Engineer: The target is an HTH bat-type domain-containing protein from a Thorarchaeota archaeon, possibly just one domain of it: MIVQSTIAISSTEYYSCELTKRIPVKVSILTINGDTGFGILESDHGEDVLIQYVEELSQSSSIVSVRVSHRSKEVYWTRVVHRLNEESIYERILSNGCMSKLPILIENGIQYHVVLAPSQNALRNLIHVLRDRYDTVKIYRRFPLPQYPFYSNLTKKQKEAFELAYFSGYYEIPRKVTISDLAREIGIKRVAMQERLRRVEKQVMNIFALDVLRLREKEGE

The starting design is an 89-residue minibinder: SEEEDMAEFMESFMEVLDQQLELILRFAQGNPDIRREVQRLQRRLNRVYRRFTRLMEAGELDEELGGFFRQQMEQVMRGLNRLMDELAQ

Co-folded model of the target and the binder:
């Protein structure tokens, strides 16, 4: 049975960990091909922060080059070529019989990897290997939801509505708050709040149905 | 917008990557019933490739970034083809 878990790793030997401790940038590595990765840099602390991160990353001895292919005030798209001197965390996961889902998230000095293991024993062995090599290795969840920087079908308002509902206990049994309570807190009508939450719920359920339960897609998509 | 178009492409491609990883693991564990799922994933990757082609034609990806993604999609398709070949044994 395949086991999925989120592993949080930090090490002073990783330059991206050191940089994101000081520079408030959220890094999402979306794809990796050999020594090259495509990633998204995000920050709500101004574009100067993104510029600083790219400049300092480019100066690292572990980086061959950094190219920025898209720029906005809060988001950069990057292509980073790495110098392959030692196995990365991603490569160590692979070499120990496990796999890593993308994206890899790097924030506040911590790399988050969603690991797929063929068994609980394989996962435990990987954790021991990682703990022997890296400063901090923590395990958060057996069943984490993917986090994508591209939420093409969710608006900022829908994300905010869901976060409020989740942390207010709307999804607890019994519910701790009502839709009316949530709507009042953010100053919108009840029906608008209900619609925002319904759209988020649909997207989450579709992800769960397709990615976890692996239900068949209807013909024609 | 350019950001929305890129987001749609990347989300679709990352879904293919996730499903490929799970199918590879299921094959390695001897799970017998993945042939139709591999075929479905091949068709999905073809749709992702058509979306990528539209981005390139619209000028929304430069040649370096486009080449990077093209190479990746070709690697994924070769991997799926190899998996199909092994399932035929």
């Amino acid at each position: 049975m395949i086991v999925q878990s989120t592993i949080a790793i930090s090490s002073t030997e990783y330059y991206s960990c050191e940089l994101t401790k000081r520079i408030p940038v959220k890094v999402s590595i979306l794809t990796i091909n050999g020594d090259t990765g495509f990633g998204i840099l995000e920050s709500d602390h101004g574009e100067d922060v993104l510029i600083q991160y790219v400049e300092e990353l480019s100066q690292s001895s572990s980086i061959v080059s950094v190219r920025v292919s898209h720029r906005s005030k809060e988001v950069y798209w990057t292509r980073v070529v790495h110098r392959l001197n030692e196995e990365s965390i991603y490569e160590r996961i692979l070499s120990n019989g496990c796999m890593s889902k993308l994206p890899i998230l790097i924030e506040n000095g911590i790399q988050y990897h969603v690991v797929l293991a063929p068994s609980q024993n394989a996962l435990r062995n990987l954790i021991h290997v990682l703990r022997d090599r890296y400063d901090t290795v923590k395990i958060y969840r057996r069943f984490p939801l993917p986090q994508y920087p591209f939420y093409s079908n969710l608006t900022k308002k829908q994300k905010e509505a869901f976060e409020l509902a989740y942390f207010s206990g709307y999804y607890e049994i019994p519910r701790k708050v009502t839709i009316s309570d949530l709507a009042r807190e953010i100053g919108i009508k009840r029906v608008a709040m209900q619609e925002r939450l319904r759209r988020v719920e649909k997207q989450v359920m579709n992800i769960f149905a397709l990615d976890v339960l692996r239900l068949r897609e209807k013909e024609g998509e | 917008s350019e950001e929305e178009d890129m987001a749609e492409f990347m989300e679709s491609f990352m879904e293919v990557l996730d499903q490929q990883l799970e199918l590879i693991l299921r094959f390695a564990q001897g799970n017998p019933d993945i042939r139709r799922e591999v075929q479905r994933l091949q068709r999905r990757l073809n749709r992702v490739y058509r979306r990528f082609t539209r981005l390139m034609e619209a000028g929304e990806l430069d040649e370096e970034l486009g080449g990077f993604f093209r190479q990746q999609m070709e690697q994924v398709m070769r991997g799926l083809n190899r998996l199909m070949d092994e399932l035929a044994q």

Where do they meet?

Analyst: Binder helix 1 runs across a largely hydrophobic surface, from target W77, F38 and L30 past L102 to M99, L116 and P118. Helix 3 lies beside target T31, N33, F38, R67 and R79. All structures here are computed, and each effect on binding is a prediction from the modelled interface, not a measurement.

Engineer: Call the best design so far the reference. What does the binder change L21->N + Q71->N do?

Analyst: Predicted binding is greatly reduced. Binder L21 rests against target M99, while Q71 only grazes target N33. The variant cannot be placed reliably. Losing the hydrophobic contact is a plausible cause, but the changes are not separated.

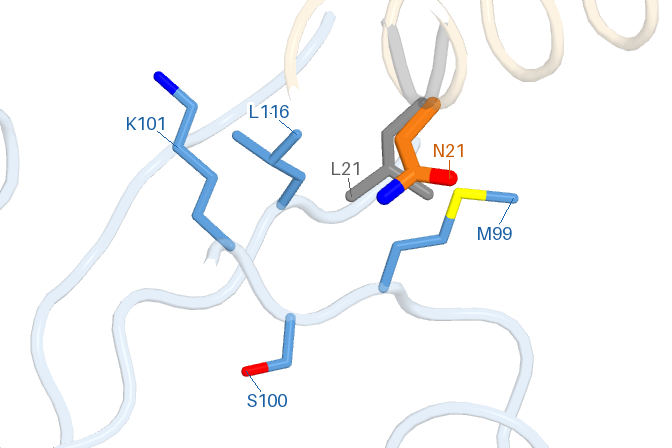
L21->N overlaid on the earlier pose near target M99 and L116, with the old side chain gray, the new one orange and target residues blue. Here and below, any dashes link polar atoms that lie close in one sampled model; a bond that most other predictions lack is treated as absent in the text.

Engineer: And M10->R?

Analyst: It is predicted to be strongly deleterious. The methionine sits against target L30 and F38, and with arginine no dependable pose emerges. This nonpolar patch probably accommodates a charge poorly.

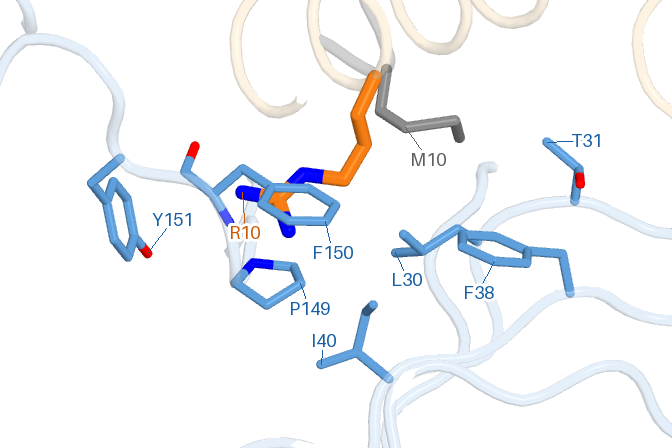
M10->R overlaid on the earlier pose near target L30, F38 and F150.

Engineer: What about A7->R + D18->N + I24->S?

Analyst: The predicted effect is strongly positive, and this becomes the reference. Position 7, previously without a steady partner, forms a salt bridge with target E42. Position 18 stays against target K101 but trades a hydrogen bond with Y148 for one with the L102 backbone. Asparagine can donate hydrogen bonds as well as accept them, which may suit that loop. Position 24 largely lets go of target M99. No single change can take the credit.

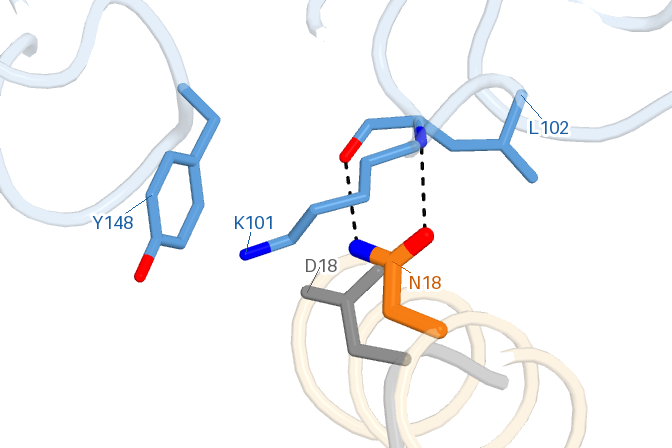
D18->N with target K101, L102 and Y148.

Engineer: How does R40->Q fare?

Analyst: Predicted binding is essentially unchanged, so it is not kept. On helix 2, R40 lies near the like-charged target R214, while glutamine has no steady contact. Any repulsion there seems to cost little.

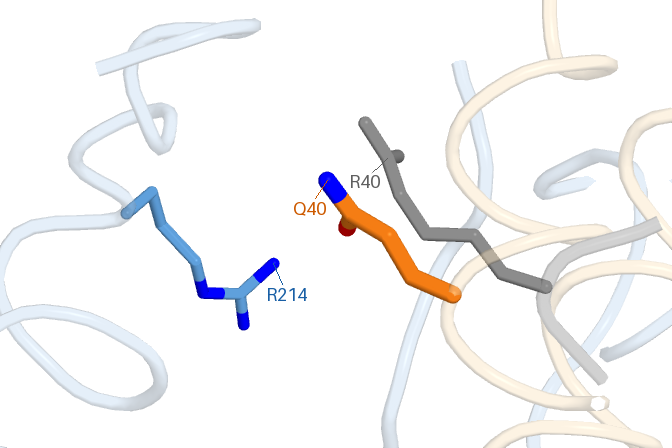
R40->Q with target R214.

Engineer: And L25->A?

Analyst: The predicted effect is strongly negative. The leucine reaches target I2, M99, L116 and P118, whereas alanine reaches only I2. Binder E22 also loses target L116, though it gains a salt bridge with K101. Alanine is probably too small to fill this hydrophobic patch.

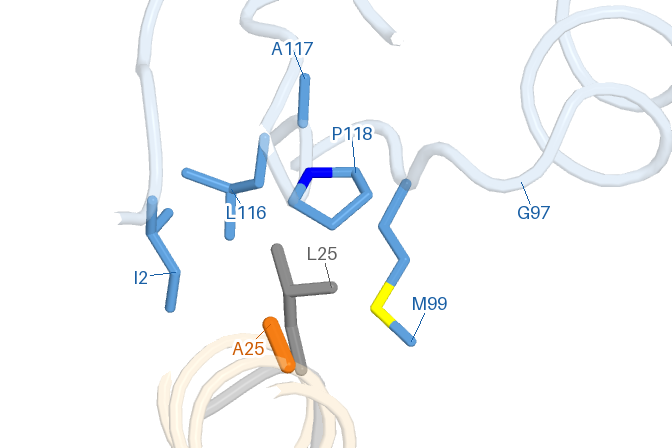
L25->A with target I2, M99, L116 and P118.

Engineer: What happens with L65->D, on helix 3?

Analyst: Predicted binding is improved, and the change joins the reference. Leucine leans on target F38; aspartate instead forms salt bridges with target R67 and R79 and a hydrogen bond with S69. Matching this basic edge apparently outweighs losing both the nonpolar contact and binder Q72's hydrogen bond to target T31.

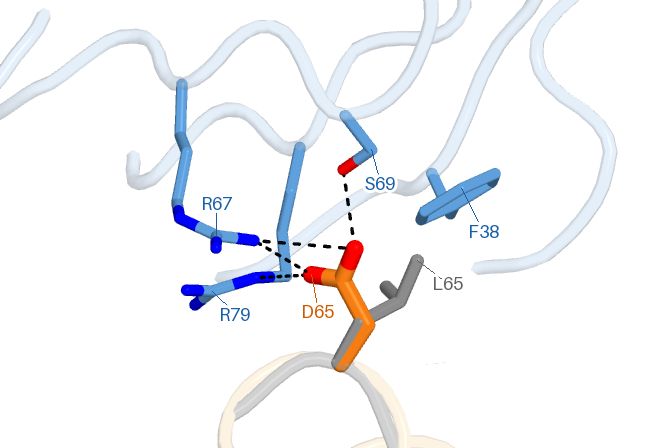
L65->D with target F38, R67, S69 and R79.

Engineer: What about L17->Q + Q72->R?

Analyst: The pair is predicted to be beneficial, and both carry forward. Like the leucine, Q17 touches target L102, but it turns a simple contact with target T31 into a hydrogen bond. R72 retains the glutamine's hydrogen bond to the target I32 backbone and its contact with N33, and also reaches T31. A polar partner may suit that threonine's hydroxyl, though neither change is tested alone.

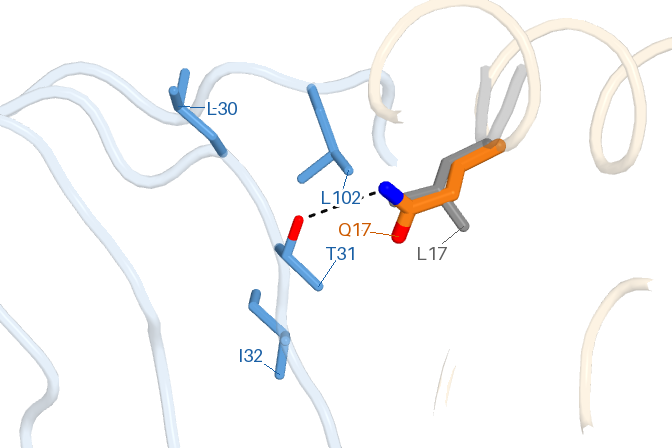
L17->Q with target L30, T31, I32 and L102.

Engineer: And M10->F?

Analyst: It is predicted to be neutral, so methionine stays. The ring keeps target L30, F38 and W77 but loses F150. Alongside the arginine trial, this suggests that hydrophobic character matters more here than exact shape.

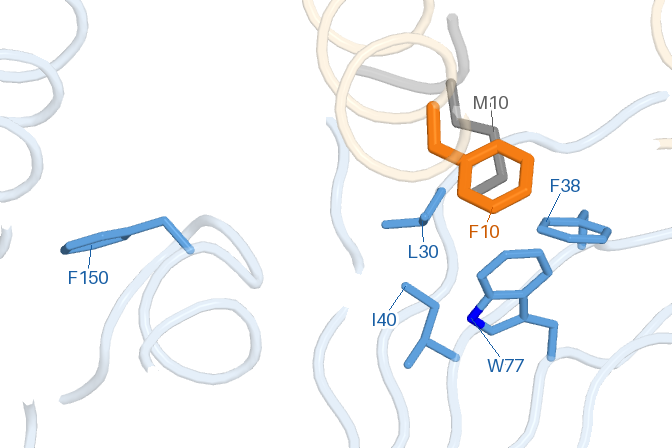
M10->F with target L30, F38, W77 and F150.

Engineer: What does E11->Y + F13->H + Q19->D do?

Analyst: Predicted binding is about the same, and the reference stands. Position 11 moves from target F150 and Y151 to L30, I40 and N153, with a hydrogen bond to the S152 backbone. Position 13 only skims target T31 either way, and position 19 loses a marginal contact with target R216. Gains and losses may cancel, or simply matter little.

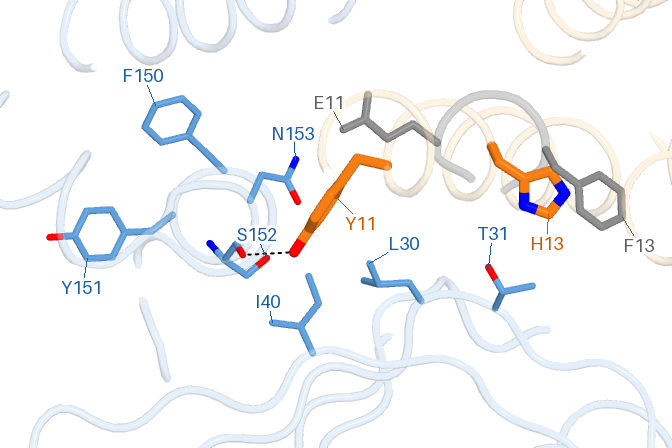
E11->Y + F13->H with target T31, I40, F150, Y151 and N153.

Engineer: And E11->R + R26->Y + R47->H?

Analyst: The predicted effect is neutral, and none is kept. Position 11 gives up target F150 and Y151, tyrosine at 26 touches target I2 as arginine does, and position 47 loses a faint contact with target E219. The lost contacts look dispensable, although a new salt bridge from binder E22 to target K101 could compensate.

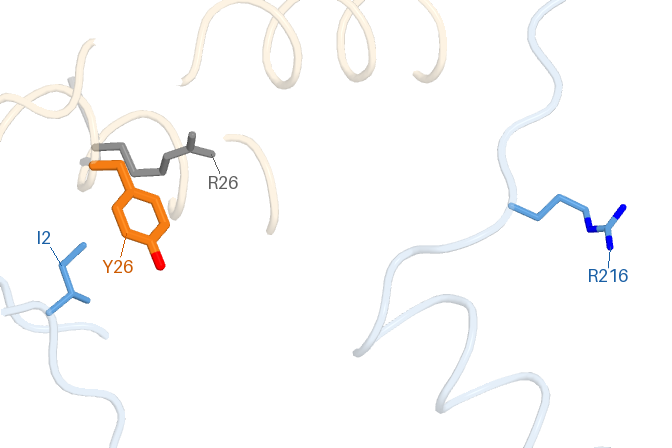
R26->Y with target I2 and R216.

Engineer: How about E15->M + L25->M + D65->L?

Analyst: Together they leave predicted binding about unchanged, so the reference holds. M15 exchanges the glutamate's proximity to the like-charged target E217 for contacts with Y148, L210 and D211. M25 covers the leucine's patch plus target A117. L65 returns to target F38, giving up the aspartate's salt bridges and hydrogen bond. Since aspartate beats leucine as a single change, gains on helix 1 may be offsetting a loss at 65.

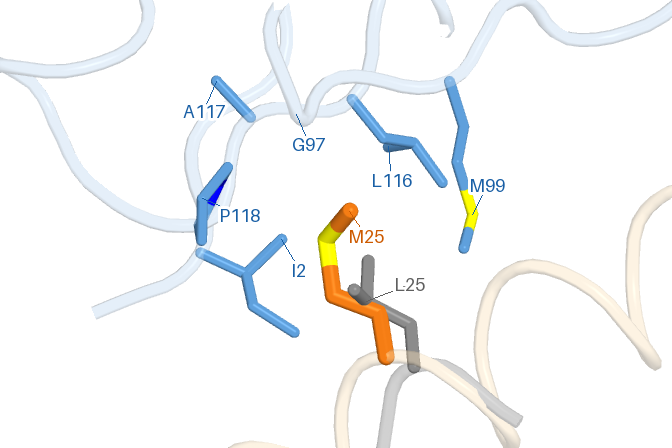
L25->M with target I2, M99, L116, A117 and P118.

Engineer: What happens with D65->Y?

Analyst: Predicted binding is reduced. Tyrosine lies against target F38, S69 and R79 and hydrogen-bonds to the R67 backbone, but the salt bridges disappear. Negative charge seems to serve these arginines better than aromatic bulk.

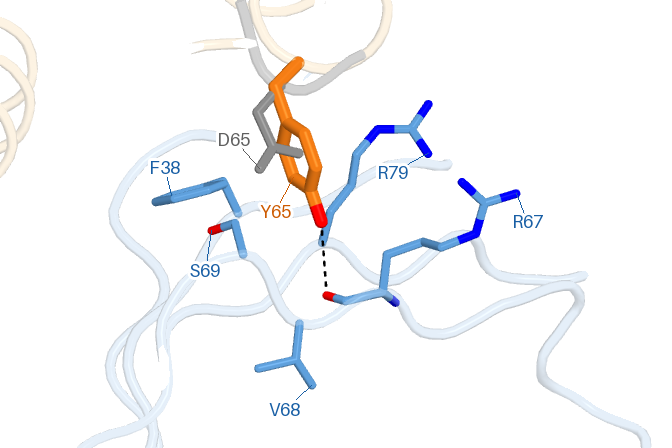
D65->Y with target F38, R67, S69 and R79.

Engineer: And E11->R + N18->D?

Analyst: This pair is predicted to be deleterious. Position 11 leaves target F150 and Y151 for a salt bridge with D211. Position 18 keeps target K101 but loses L102, including the backbone hydrogen bond. Because E11->R also appears in a neutral trial, N18->D is the likelier cause, though it is not isolated.

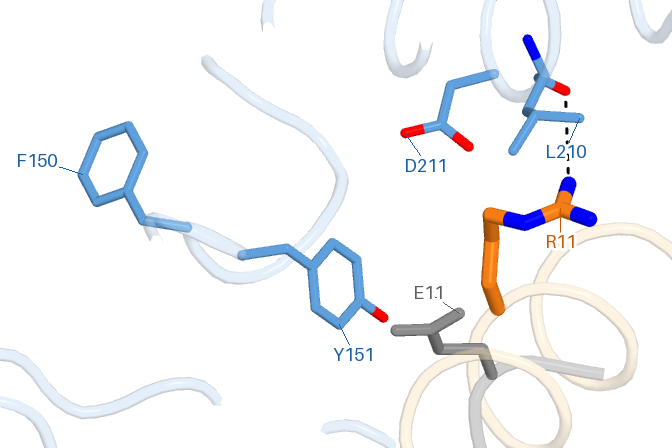
E11->R with target F150, Y151 and D211.

Engineer: What about F69->I?

Analyst: The predicted effect is neutral, and phenylalanine stays. This helix 3 position loses target T31 but keeps F38, while binder M6 gains contact with that same ring. A smaller hydrophobic side chain appears sufficient.

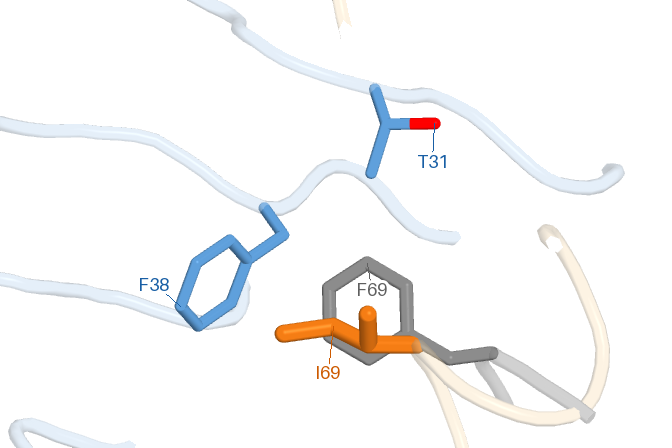
F69->I with target T31 and F38.

Engineer: And E3->S + N18->V?

Analyst: Predicted binding is sharply reduced. E3 rests against target H70 and W77, whereas serine only brushes W77. V18 still touches target K101 and L102, but its side chain cannot make the asparagine's hydrogen bond to the backbone. That loss fits the other trials at 18, although shortening position 3 may also contribute.

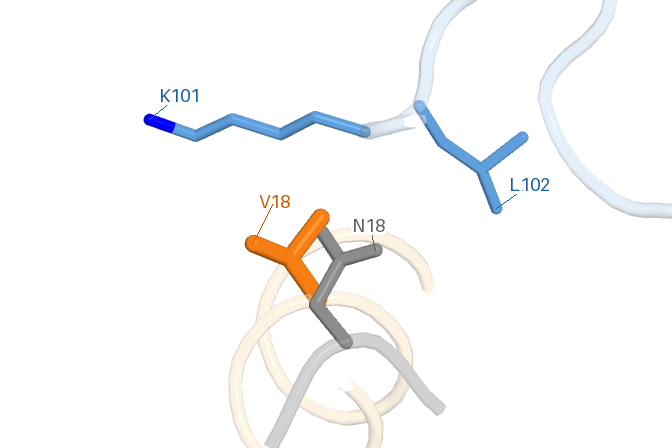
N18->V with target K101 and L102.

Engineer: Which design is best overall?

Analyst: The one carrying A7->R + L17->Q + D18->N + I24->S + L65->D + Q72->R. Its predicted binding is greatly improved over the start, and its interface is modelled with confidence. Its sequence is: SEEEDMREFMESFMEVQNQQLELSLRFAQGNPDIRREVQRLQRRLNRVYRRFTRLMEAGELDEEDGGFFRQRMEQVMRGLNRLMDELAQ

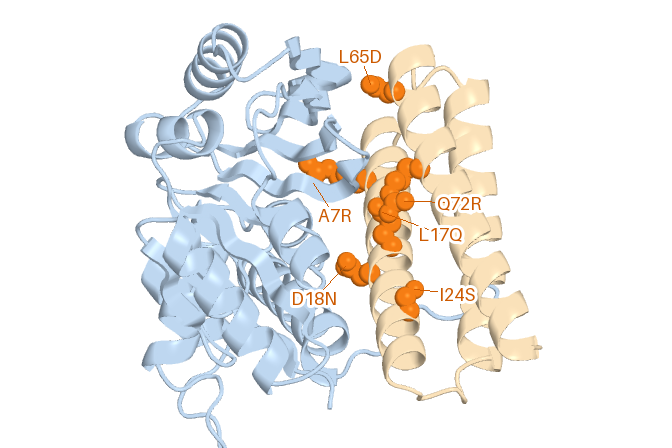
The final complex, with the target pale blue, the binder pale orange and side chains that differ from the start as orange spheres.

Engineer: So what does this target want from a binder?

Analyst: The predictions favor hydrophobic anchors along helix 1: methionine or phenylalanine at 10 against target L30, F38 and W77, leucine or perhaps methionine at 25 against target M99, L116 and P118, and probably leucine at 21. Binder M14 and F68 also make broad contacts but are untested, while 69 accepts phenylalanine or isoleucine.

Around those anchors they favor matched polar groups, most clearly aspartate at 65 facing target R67 and R79. Asparagine at 18 for the target L102 backbone, and glutamine at 17 with arginine at 72 near target T31, are supported only by combined changes. Position 40 looks tolerant, as do 11, 13, 19, 26 and 47 in combination. The predictions argue against arginine at 10, alanine at 25, tyrosine in place of aspartate at 65 and, less certainly, a polar residue at 21 or giving up the hydrogen bond at 18.